Q: The target is an antibiotic biosynthesis monooxygenase from Novosphingobium, possibly just one domain of it: MPIAIVGQFRIPVENLAAARPLMIAVIQASRAEAGCIEYNYAEDLLDPGLIRVSEIWESREHLAAHFKSAHMQRWIAERADLGLSSRQVTGFAAERGEPL

The starting binder is a nanobody, numbered sequentially along its chain: QVQLQESGGGLVQAGGSLRLSCAASGSIFRIISMDWDRQAPGKQRELVATITSKGRTYYADSVKGRFTISRDNAKNTVYLQMNSLKPEDTAVYYCNADVLTEDLGDRNYWGQGTQVTVSS

Structure prediction before any mutation:
């Protein structure tokens, strides 16, 4: 059962320049994982420091493996030090989507 | 299962002080980060304060100099000392935490919220 993830988090604006290469690294590494269909962080156009998250994984097992990966463990430590806050991430069990 | 429990809200006159607490309990391997957000009626939830794993703090401009965030890692608890309260601080205050659970899942939790009402 695929899992769709929608969420957001904040990075203090003064830390965005330092955070960008770290976010790029975790995005690139996550996209290379088995079962990763989509993995995106995007800056909100109206709210500096707000990062929108969207991910799609083939299964809960692939998502669980993602959390244990070396690149995710590194990002977890890095984001805590960068002052990441207000994180809200929700997973939805879903059938495979269709083009609309 | 992780639970966040806020306490310390209430009614206070402008210029007064309150101290909020948020205790995390349950299947916790490590608290990664904790922060306070607030939501007034008809408004979007906004960040109030956050504290990093190394103790560095960040505040919304509207509360700088008046509010202080702190944490007690031994108790998995975060505090918000709110001084010089204004009517515009009236909101439900929410505790938010990123938690590494015992199964090494990266999970995010929000508390139920505690009401702060500042009368003029």
């Amino acid at each position: 059962m695929p899992i769709a993830i929608v969420g957001q988090f904040r990075i203090p604006v003064e830390n965005l320049a330092a955070a960008r290469p770290l976010m790029i690294a975790v995005i690139q590494a996550s996209r290379a994982e088995a079962g990763c269909i989509e993995y995106n962080y995007a800056e909100d156009l109206l709210d500096p420091g707000l990062i929108r998250v969207s991910e799609i994984w083939e299964s809960r097992e692939h998502l669980a493996a993602h959390f244990k990966s070396a690149h995710m463990q590194r990002w977890i430590a890095e984001r805590a030090d960068l002052g990441l806050s207000s994180r809200q991430v929700t997973g939805f069990a879903a059938e495979r989507g269709e083009p609309l | 299962q992780v639970q966040l429990q806020e306490s310390g809200g209430g009614l206070v006159q402008a210029g007064g002080s309150l101290r909020l607490s948020c205790a995390a309990s349950g299947s916790i391997f490590r608290i990664i980060s904790m922060d306070w957000d607030r939501q007034a009626p008809g408004k979007q939830r906004e960040l109030v304060a956050t504290i990093t794993s190394k103790g560095r703090t960040y505040y919304a401009d509207s509360v700088k100099g008046r509010f202080t965030i702190s944490r007690d890692n031994a108790k998995n608890t975060v505090y918000l000392q709110m001084n010089s309260l204004k009517p515009e601080d009236t909101a439900v205050y929410y505790c938010n935490a990123d938690v590494l659970t015992e199964d090494l899942g990266d999970r995010n939790y929000w508390g139920q919220g505690t009401q702060v009402t500042v009368s003029s």

Where do they meet?

A: The nanobody lies along a target strand containing Ser85, Ser86 and Arg87, and against helices carrying Phe67, Ile76, Arg79 and Asp81. Its CDR3 aspartates, Asp98 and Asp106, pair with the two arginines, while CDR2 reaches Asp81 and the area around Pro12. All structures and binding effects here are computed estimates that experiments would have to confirm. Each trial makes replacements in the template, meaning the best nanobody so far.

Q: What do T52N and Y58T do in CDR2?

A: The variant ranks far worse. Asn52 gains a hydrogen bond to the backbone of target Ala80. However, Tyr58 lies against the target's Pro12 and Glu14 and hydrogen-bonds to Asn15, whereas the short threonine only grazes Pro12. Losing the ring probably outweighs the new bond.

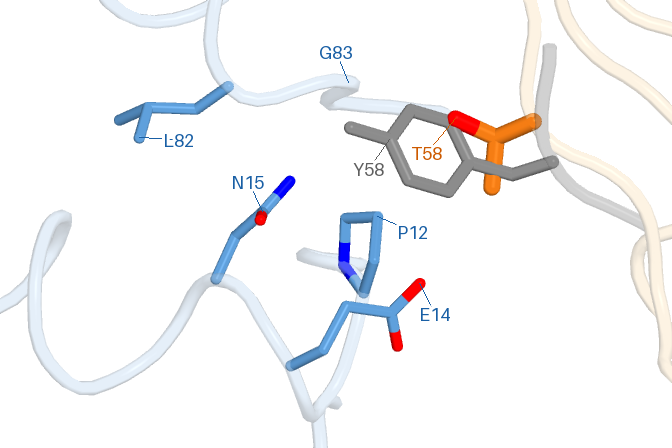
Y58T near target Pro12, Glu14 and Asn15, with the old side chain gray, the new one orange and target residues blue. In every panel, a dashed line is a polar contact in that particular model; some don't hold up in repeat predictions, and the text doesn't count them.

Q: And T52N with G105W?

A: Predicted affinity is higher, and this becomes the template. Asn52 again bonds to the backbone of target Ala80, which threonine only brushes. In CDR3, Gly105 has no steady contact, but tryptophan spreads across the target's Arg60, Leu63, Ala64 and Phe67. A broad ring suits this largely nonpolar helical surface, though either replacement could contribute.

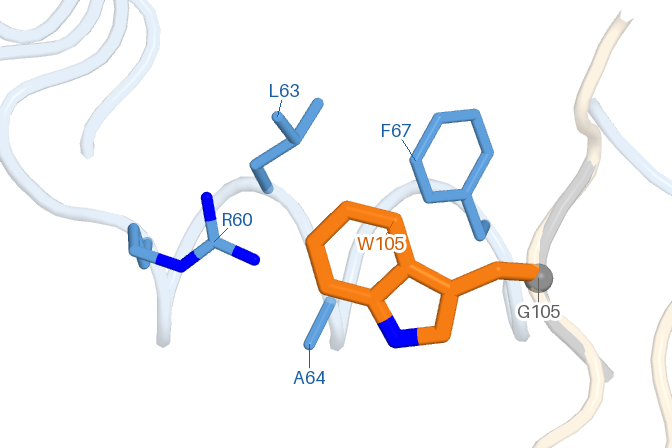
G105W with target Arg60, Leu63, Ala64 and Phe67.

Q: What about D98N and D103N in CDR3?

A: The ranking is about the same, so the template stays. Asp98's salt bridges to target Arg79 and Arg87 give way to a hydrogen bond with Arg79, while either residue at 103 only skims target Lys68. The charges seem dispensable here, perhaps because binder Leu104 and Asn108 gain contacts.

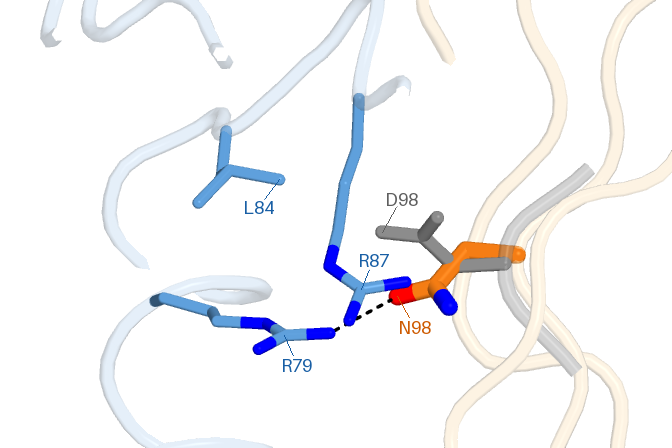
D98N with target Arg79, Leu84 and Arg87.

Q: How do Y58F and W105G fare?

A: This is expected to be a weaker binder. Phe58 keeps the ring's contacts with target Pro12, Leu82 and Gly83 but loses the hydrogen bond to Asn15. Gly105 gives up the whole helical patch that tryptophan covers, which looks like the greater loss.

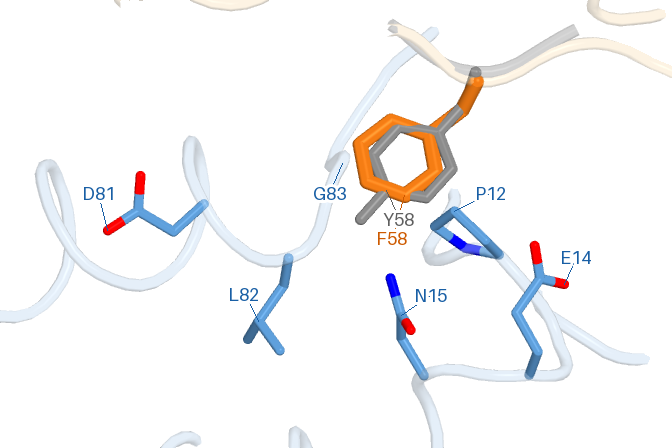
Y58F with target Pro12, Asn15, Leu82 and Gly83.

Q: Suppose Y58T, D98S, L104Y and N108Y come together?

A: They rank far worse, and no reliable complex is predicted. The replacements remove the ring at 58 and Asp98's salt bridges, and add bulk at 104, near target Phe67, and at 108, against the target strand. Without a dependable structure, the cause stays open.

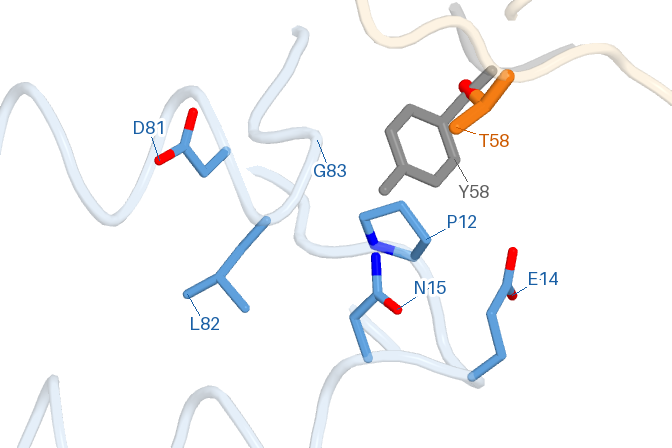
Y58T with target Pro12, Asn15, Leu82 and Gly83.

Q: What happens with D35Q and N52D?

A: Predicted affinity is far lower, and the binder's placement is uncertain. In the template, CDR1's Asp35 hydrogen-bonds to target Ser86, and Asn52 to the Ala80 backbone. Glutamine may fit the strand poorly, while aspartate cannot donate a bond to a backbone carbonyl and would bring negative charge near target Asp81.

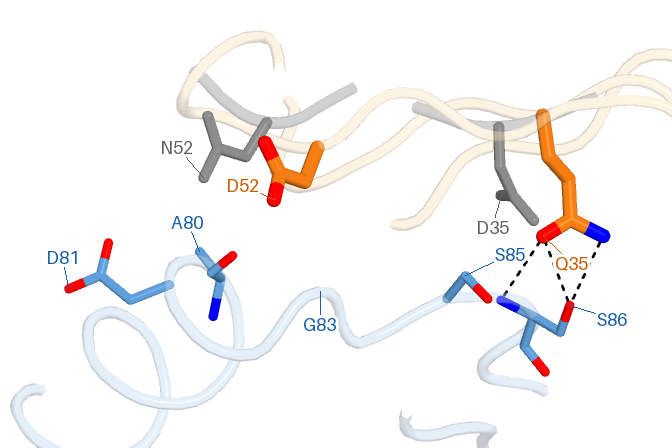
D35Q and N52D with target Ala80, Asp81, Ser85 and Ser86.

Q: And Y58F paired with N108S?

A: The pair ranks better, and both are carried forward. Phe58 keeps the ring contacts, so the lost bond to target Asn15 appears expendable. Asn108 touches target Arg87 and Gln88 and bonds to the Val89 backbone; the smaller serine bonds to the Arg87 backbone instead. Binder Asn96 also gains a bond to the backbone of target Ser86, suggesting a closer fit along the strand.

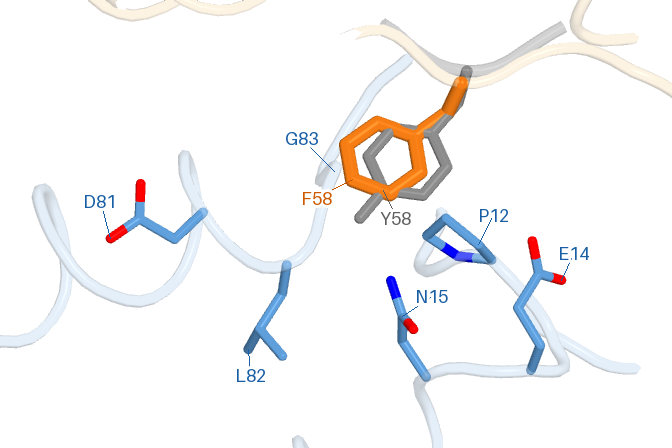
Y58F with target Pro12, Asn15, Leu82 and Gly83.

Q: What comes of T50Y, N52L, K54H and S108N?

A: A much weaker binder is expected, with no trustworthy arrangement. Tyrosine may crowd target Ser85, where Thr50 rests. Leucine cannot make Asn52's hydrogen bond, histidine is a poor substitute in Lys54's salt bridge to target Asp81, and Ser108 is undone. Any of these could matter.

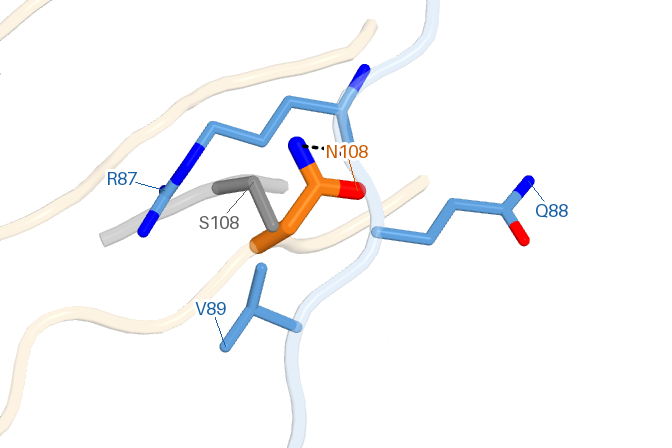
S108N with target Arg87, Gln88 and Val89.

Q: How about R56Y, N96V, L104A and D106F?

A: This set ranks far worse and has no dependable predicted position. In the template, Arg56 bonds to the backbone of target Asp81, Asn96 to the target strand, and Asp106 pairs with target Arg79 and Arg87. Leu104 is peripheral. Putting greasier side chains at those three polar positions plausibly leaves their partners unsatisfied.

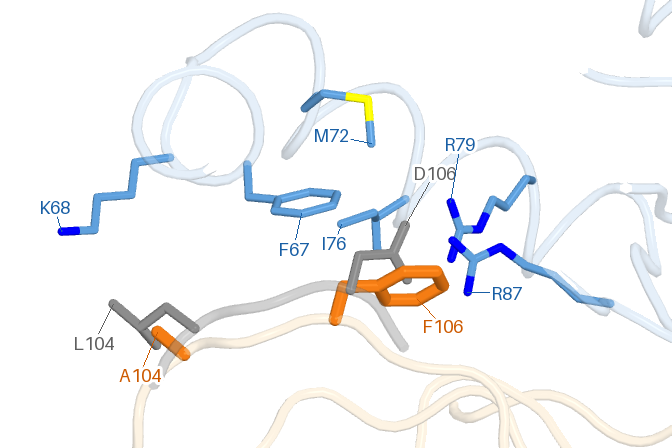
D106F and L104A, laid onto the template's pose, with target Phe67, Lys68, Arg79 and Arg87.

Q: What do the conservative replacements W105F and R107K do?

A: Predicted affinity is lower. Phe105 still meets target Ala64 and Phe67 but no longer reaches Arg60 or Leu63. Lys107 loses Arg107's closeness to the like-charged target Arg60 and merely brushes Arg87. The smaller ring's reduced coverage is a likely cost.

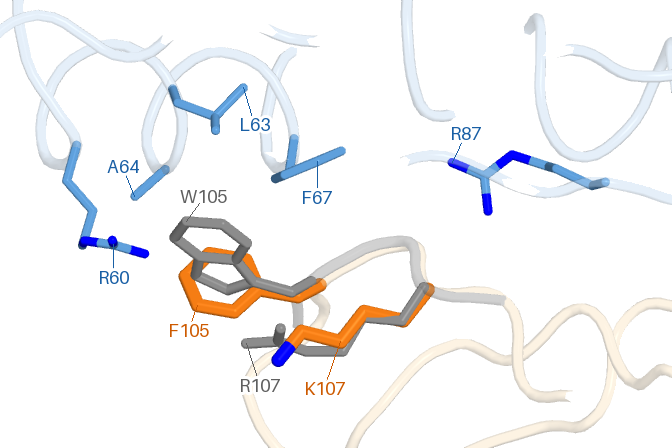
W105F and R107K with target Arg60, Leu63, Ala64, Phe67 and Arg87.

Q: And S53G, R56K, E102P and D106N?

A: The result is expected to be a stronger binder, and all four enter the template. Asn106 keeps aspartate's contacts with target Phe67 and Ile76, with hydrogen bonds to Arg79 and Arg87 in place of salt bridges. Lys56 preserves the bond to the backbone of target Asp81. Positions 53 and 102 have no steady contact before or after. The contacts do not explain the gain, though glycine and proline might favor useful loop shapes.

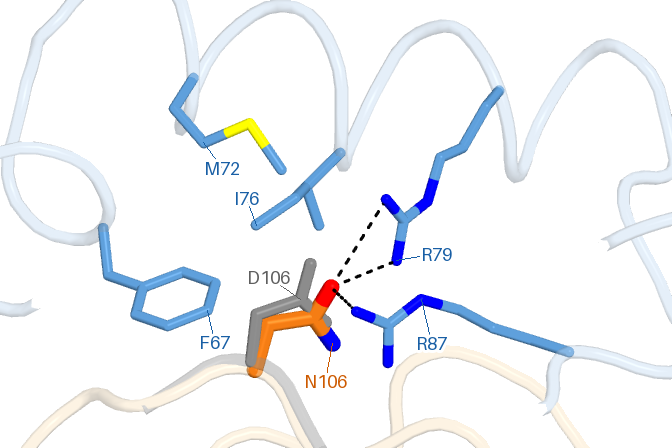
D106N with target Phe67, Ile76, Arg79 and Arg87.

Q: What about D98Q and L100I?

A: They rank worse. Gln98 rests against target Arg87 but loses the salt bridges to it and Arg79, while either residue at 100 only grazes target Ile76. Asparagine was tolerated at 98 earlier, so glutamine's length may matter, or the charge may count for more now that 106 is neutral.

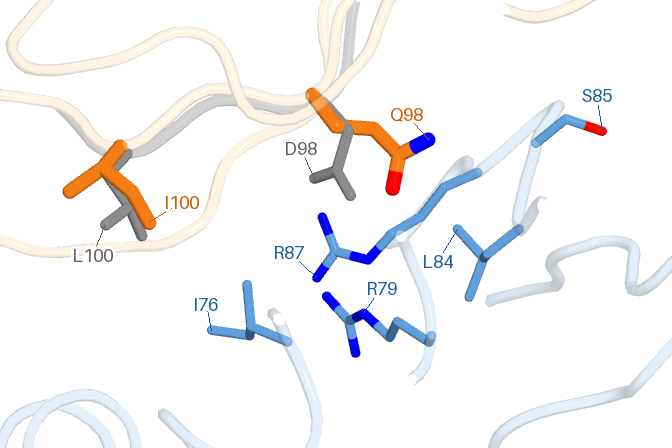
D98Q and L100I with target Ile76, Arg79 and Arg87.

Q: How do N52D, F58L, D103N and S108N fare?

A: Predicted affinity is far lower, with no reliable docking. The replacements remove Asn52's amide beside target Ala80, the ring against Leu82 and Gly83, and the serine bonded to Arg87. D103N was part of a neutral trial, so the other three are likelier causes.

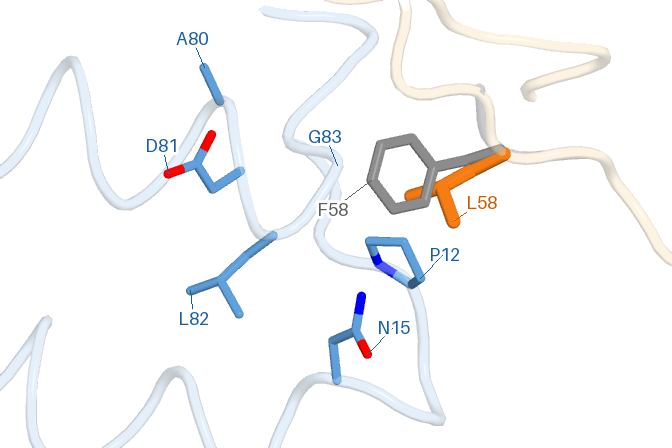
F58L, laid onto the template's pose, with target Pro12, Leu82 and Gly83.

Q: And W105P with S108N?

A: The variant ranks far worse. Pro105 touches target Phe67 and Lys68, abandoning Arg60, Leu63 and Ala64, and may also constrain the loop. Asn108 keeps the bond to the backbone of target Arg87 but loses serine's additional bond to that residue. Both losses may contribute.

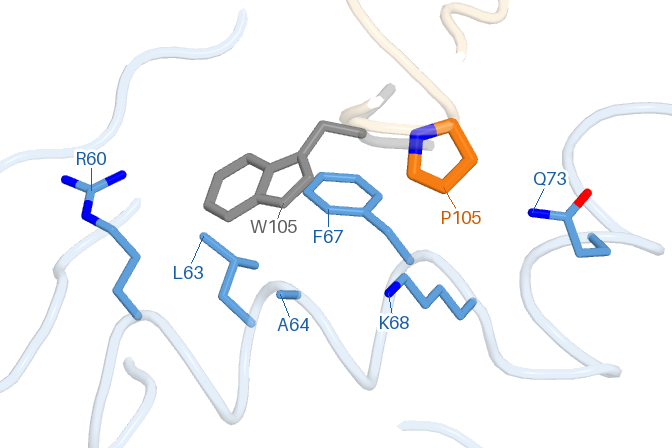
W105P with target Arg60, Leu63, Ala64, Phe67 and Lys68.

Q: What follows from D35E, K56G, D103S and L104I?

A: A weaker binder is expected. Glu35 keeps aspartate's contacts with target Ser85 and Ser86, but binder Asp37 and Asn96 lose hydrogen bonds to that strand, perhaps displaced by the longer side chain. Gly56 loses the bond to target Asp81. Ser103 remains marginal, and Ile104's new contact with target Lys68 does not appear to compensate.

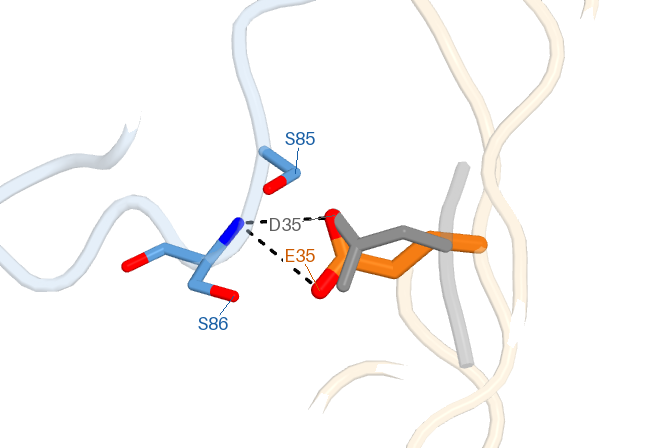
D35E with target Ser85 and Ser86.

Q: What about the isomer replacements I32L and L100I?

A: Predicted affinity is essentially unchanged, and neither is kept. In CDR1, Leu32 meets target Ile76 as isoleucine does, and position 100 still only skims it. This nonpolar contact seems tolerant of either branching pattern, which also points to D98Q as the problem in its pairing with L100I.

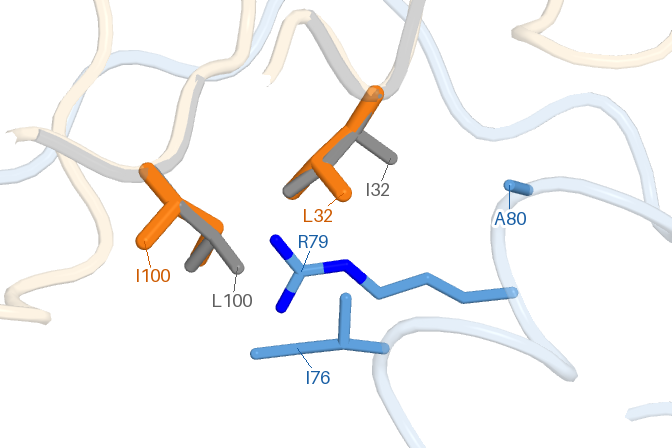
I32L and L100I with target Ile76, Arg79 and Ala80.

Q: And F58L with R107K?

A: These rank worse. Leu58 keeps contact with target Gly83 but loses Leu82, while Lys107, like arginine, leaves a positive charge near target Arg60. The missing ring is a plausible cause, although R107K has now appeared in two lower-ranking variants.

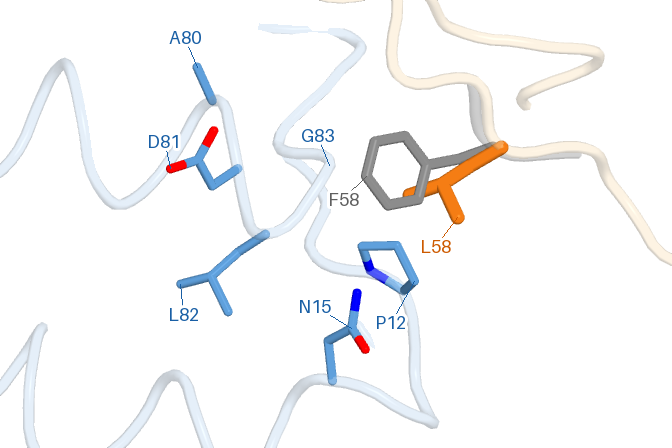
F58L with target Pro12, Leu82 and Gly83.

Q: What do N52T, K56R, W105M and N106D do?

A: Predicted affinity is much lower. Thr52 loses the hydrogen bond to target Ala80, and Met105 reaches Leu63 and Phe67 but not Arg60 or Ala64. Arg56 keeps the bond to target Asp81, and Asp106 restores the salt bridges to Arg79 and Arg87. Those bridges apparently cannot offset the other changes.

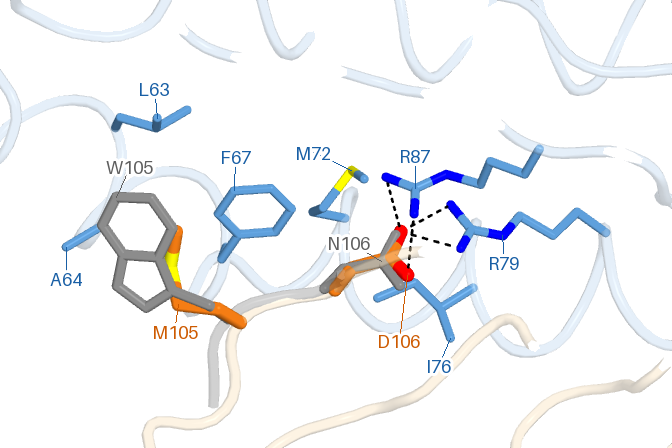
N106D and W105M with target Leu63, Ala64, Phe67, Arg79 and Arg87.

Q: How about K56R and R107Y?

A: The design ranks worse. Arg56 bonds to the backbone of target Asp81 just as lysine does. Tyr107 removes the like charge beside target Arg60 but only brushes it and Arg87. Less repulsion might be expected to help, so the contacts leave this result unexplained.

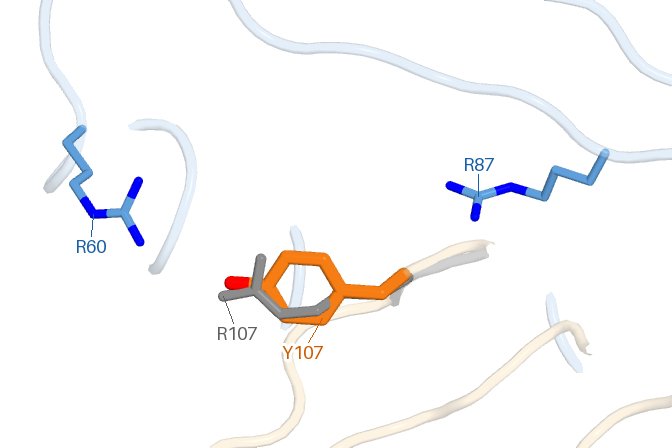
R107Y with target Arg60 and Arg87.

Q: Which design is best overall?

A: It is the template carrying T52N, S53G, R56K, Y58F, E102P, G105W, D106N and N108S. It ranks far better than the start, and its interface is predicted with confidence.

Its sequence is: QVQLQESGGGLVQAGGSLRLSCAASGSIFRIISMDWDRQAPGKQRELVATINGKGKTFYADSVKGRFTISRDNAKNTVYLQMNSLKPEDTAVYYCNADVLTPDLWNRSYWGQGTQVTVSS

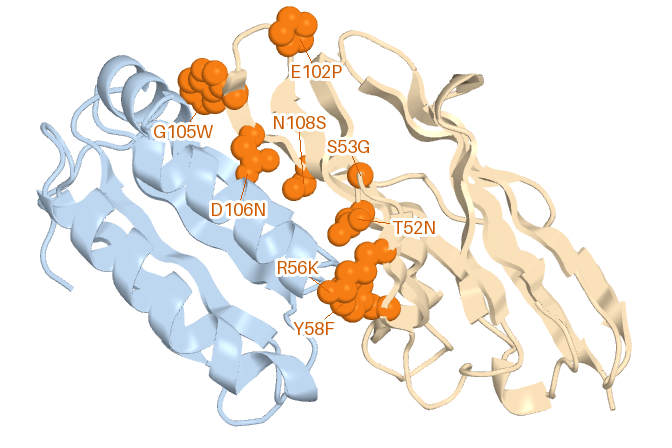
The whole final complex, with the target pale blue, the binder pale orange and side chains that differ from the start as orange spheres.

Q: What does this target want from a binder?

A: The predictions favor a large aromatic side chain at binder position 105, covering target Arg60, Leu63, Ala64 and Phe67. Every variant that replaces this tryptophan with something smaller ranks worse. They also favor a ring at 58 against target Leu82 and Gly83, with no need for a hydroxyl, and isoleucine or leucine at 32 against Ile76.

Along the target's Ser85 to Arg87 strand, they favor compact polar residues: binder Asp35, Asp37, Thr50, Asn96 and Ser108, alongside framework Trp110. Target Arg79 and Arg87 are well served by binder Asp98 and Asn106, so two negative charges appear unnecessary. Around target Ala80 and Asp81, the favored partners are binder Asn52, Lys54 and Lys56, which offer hydrogen bond donors and positive charge.

The predictions argue against shrinking either ring, placing an acid at 52, lengthening 35 or 98, and putting greasy residues at the hydrogen-bonding positions. Variants that replace Arg107 also rank worse, despite its nearness to target Arg60. Because the replacements all come in groups, each of these preferences remains an inference.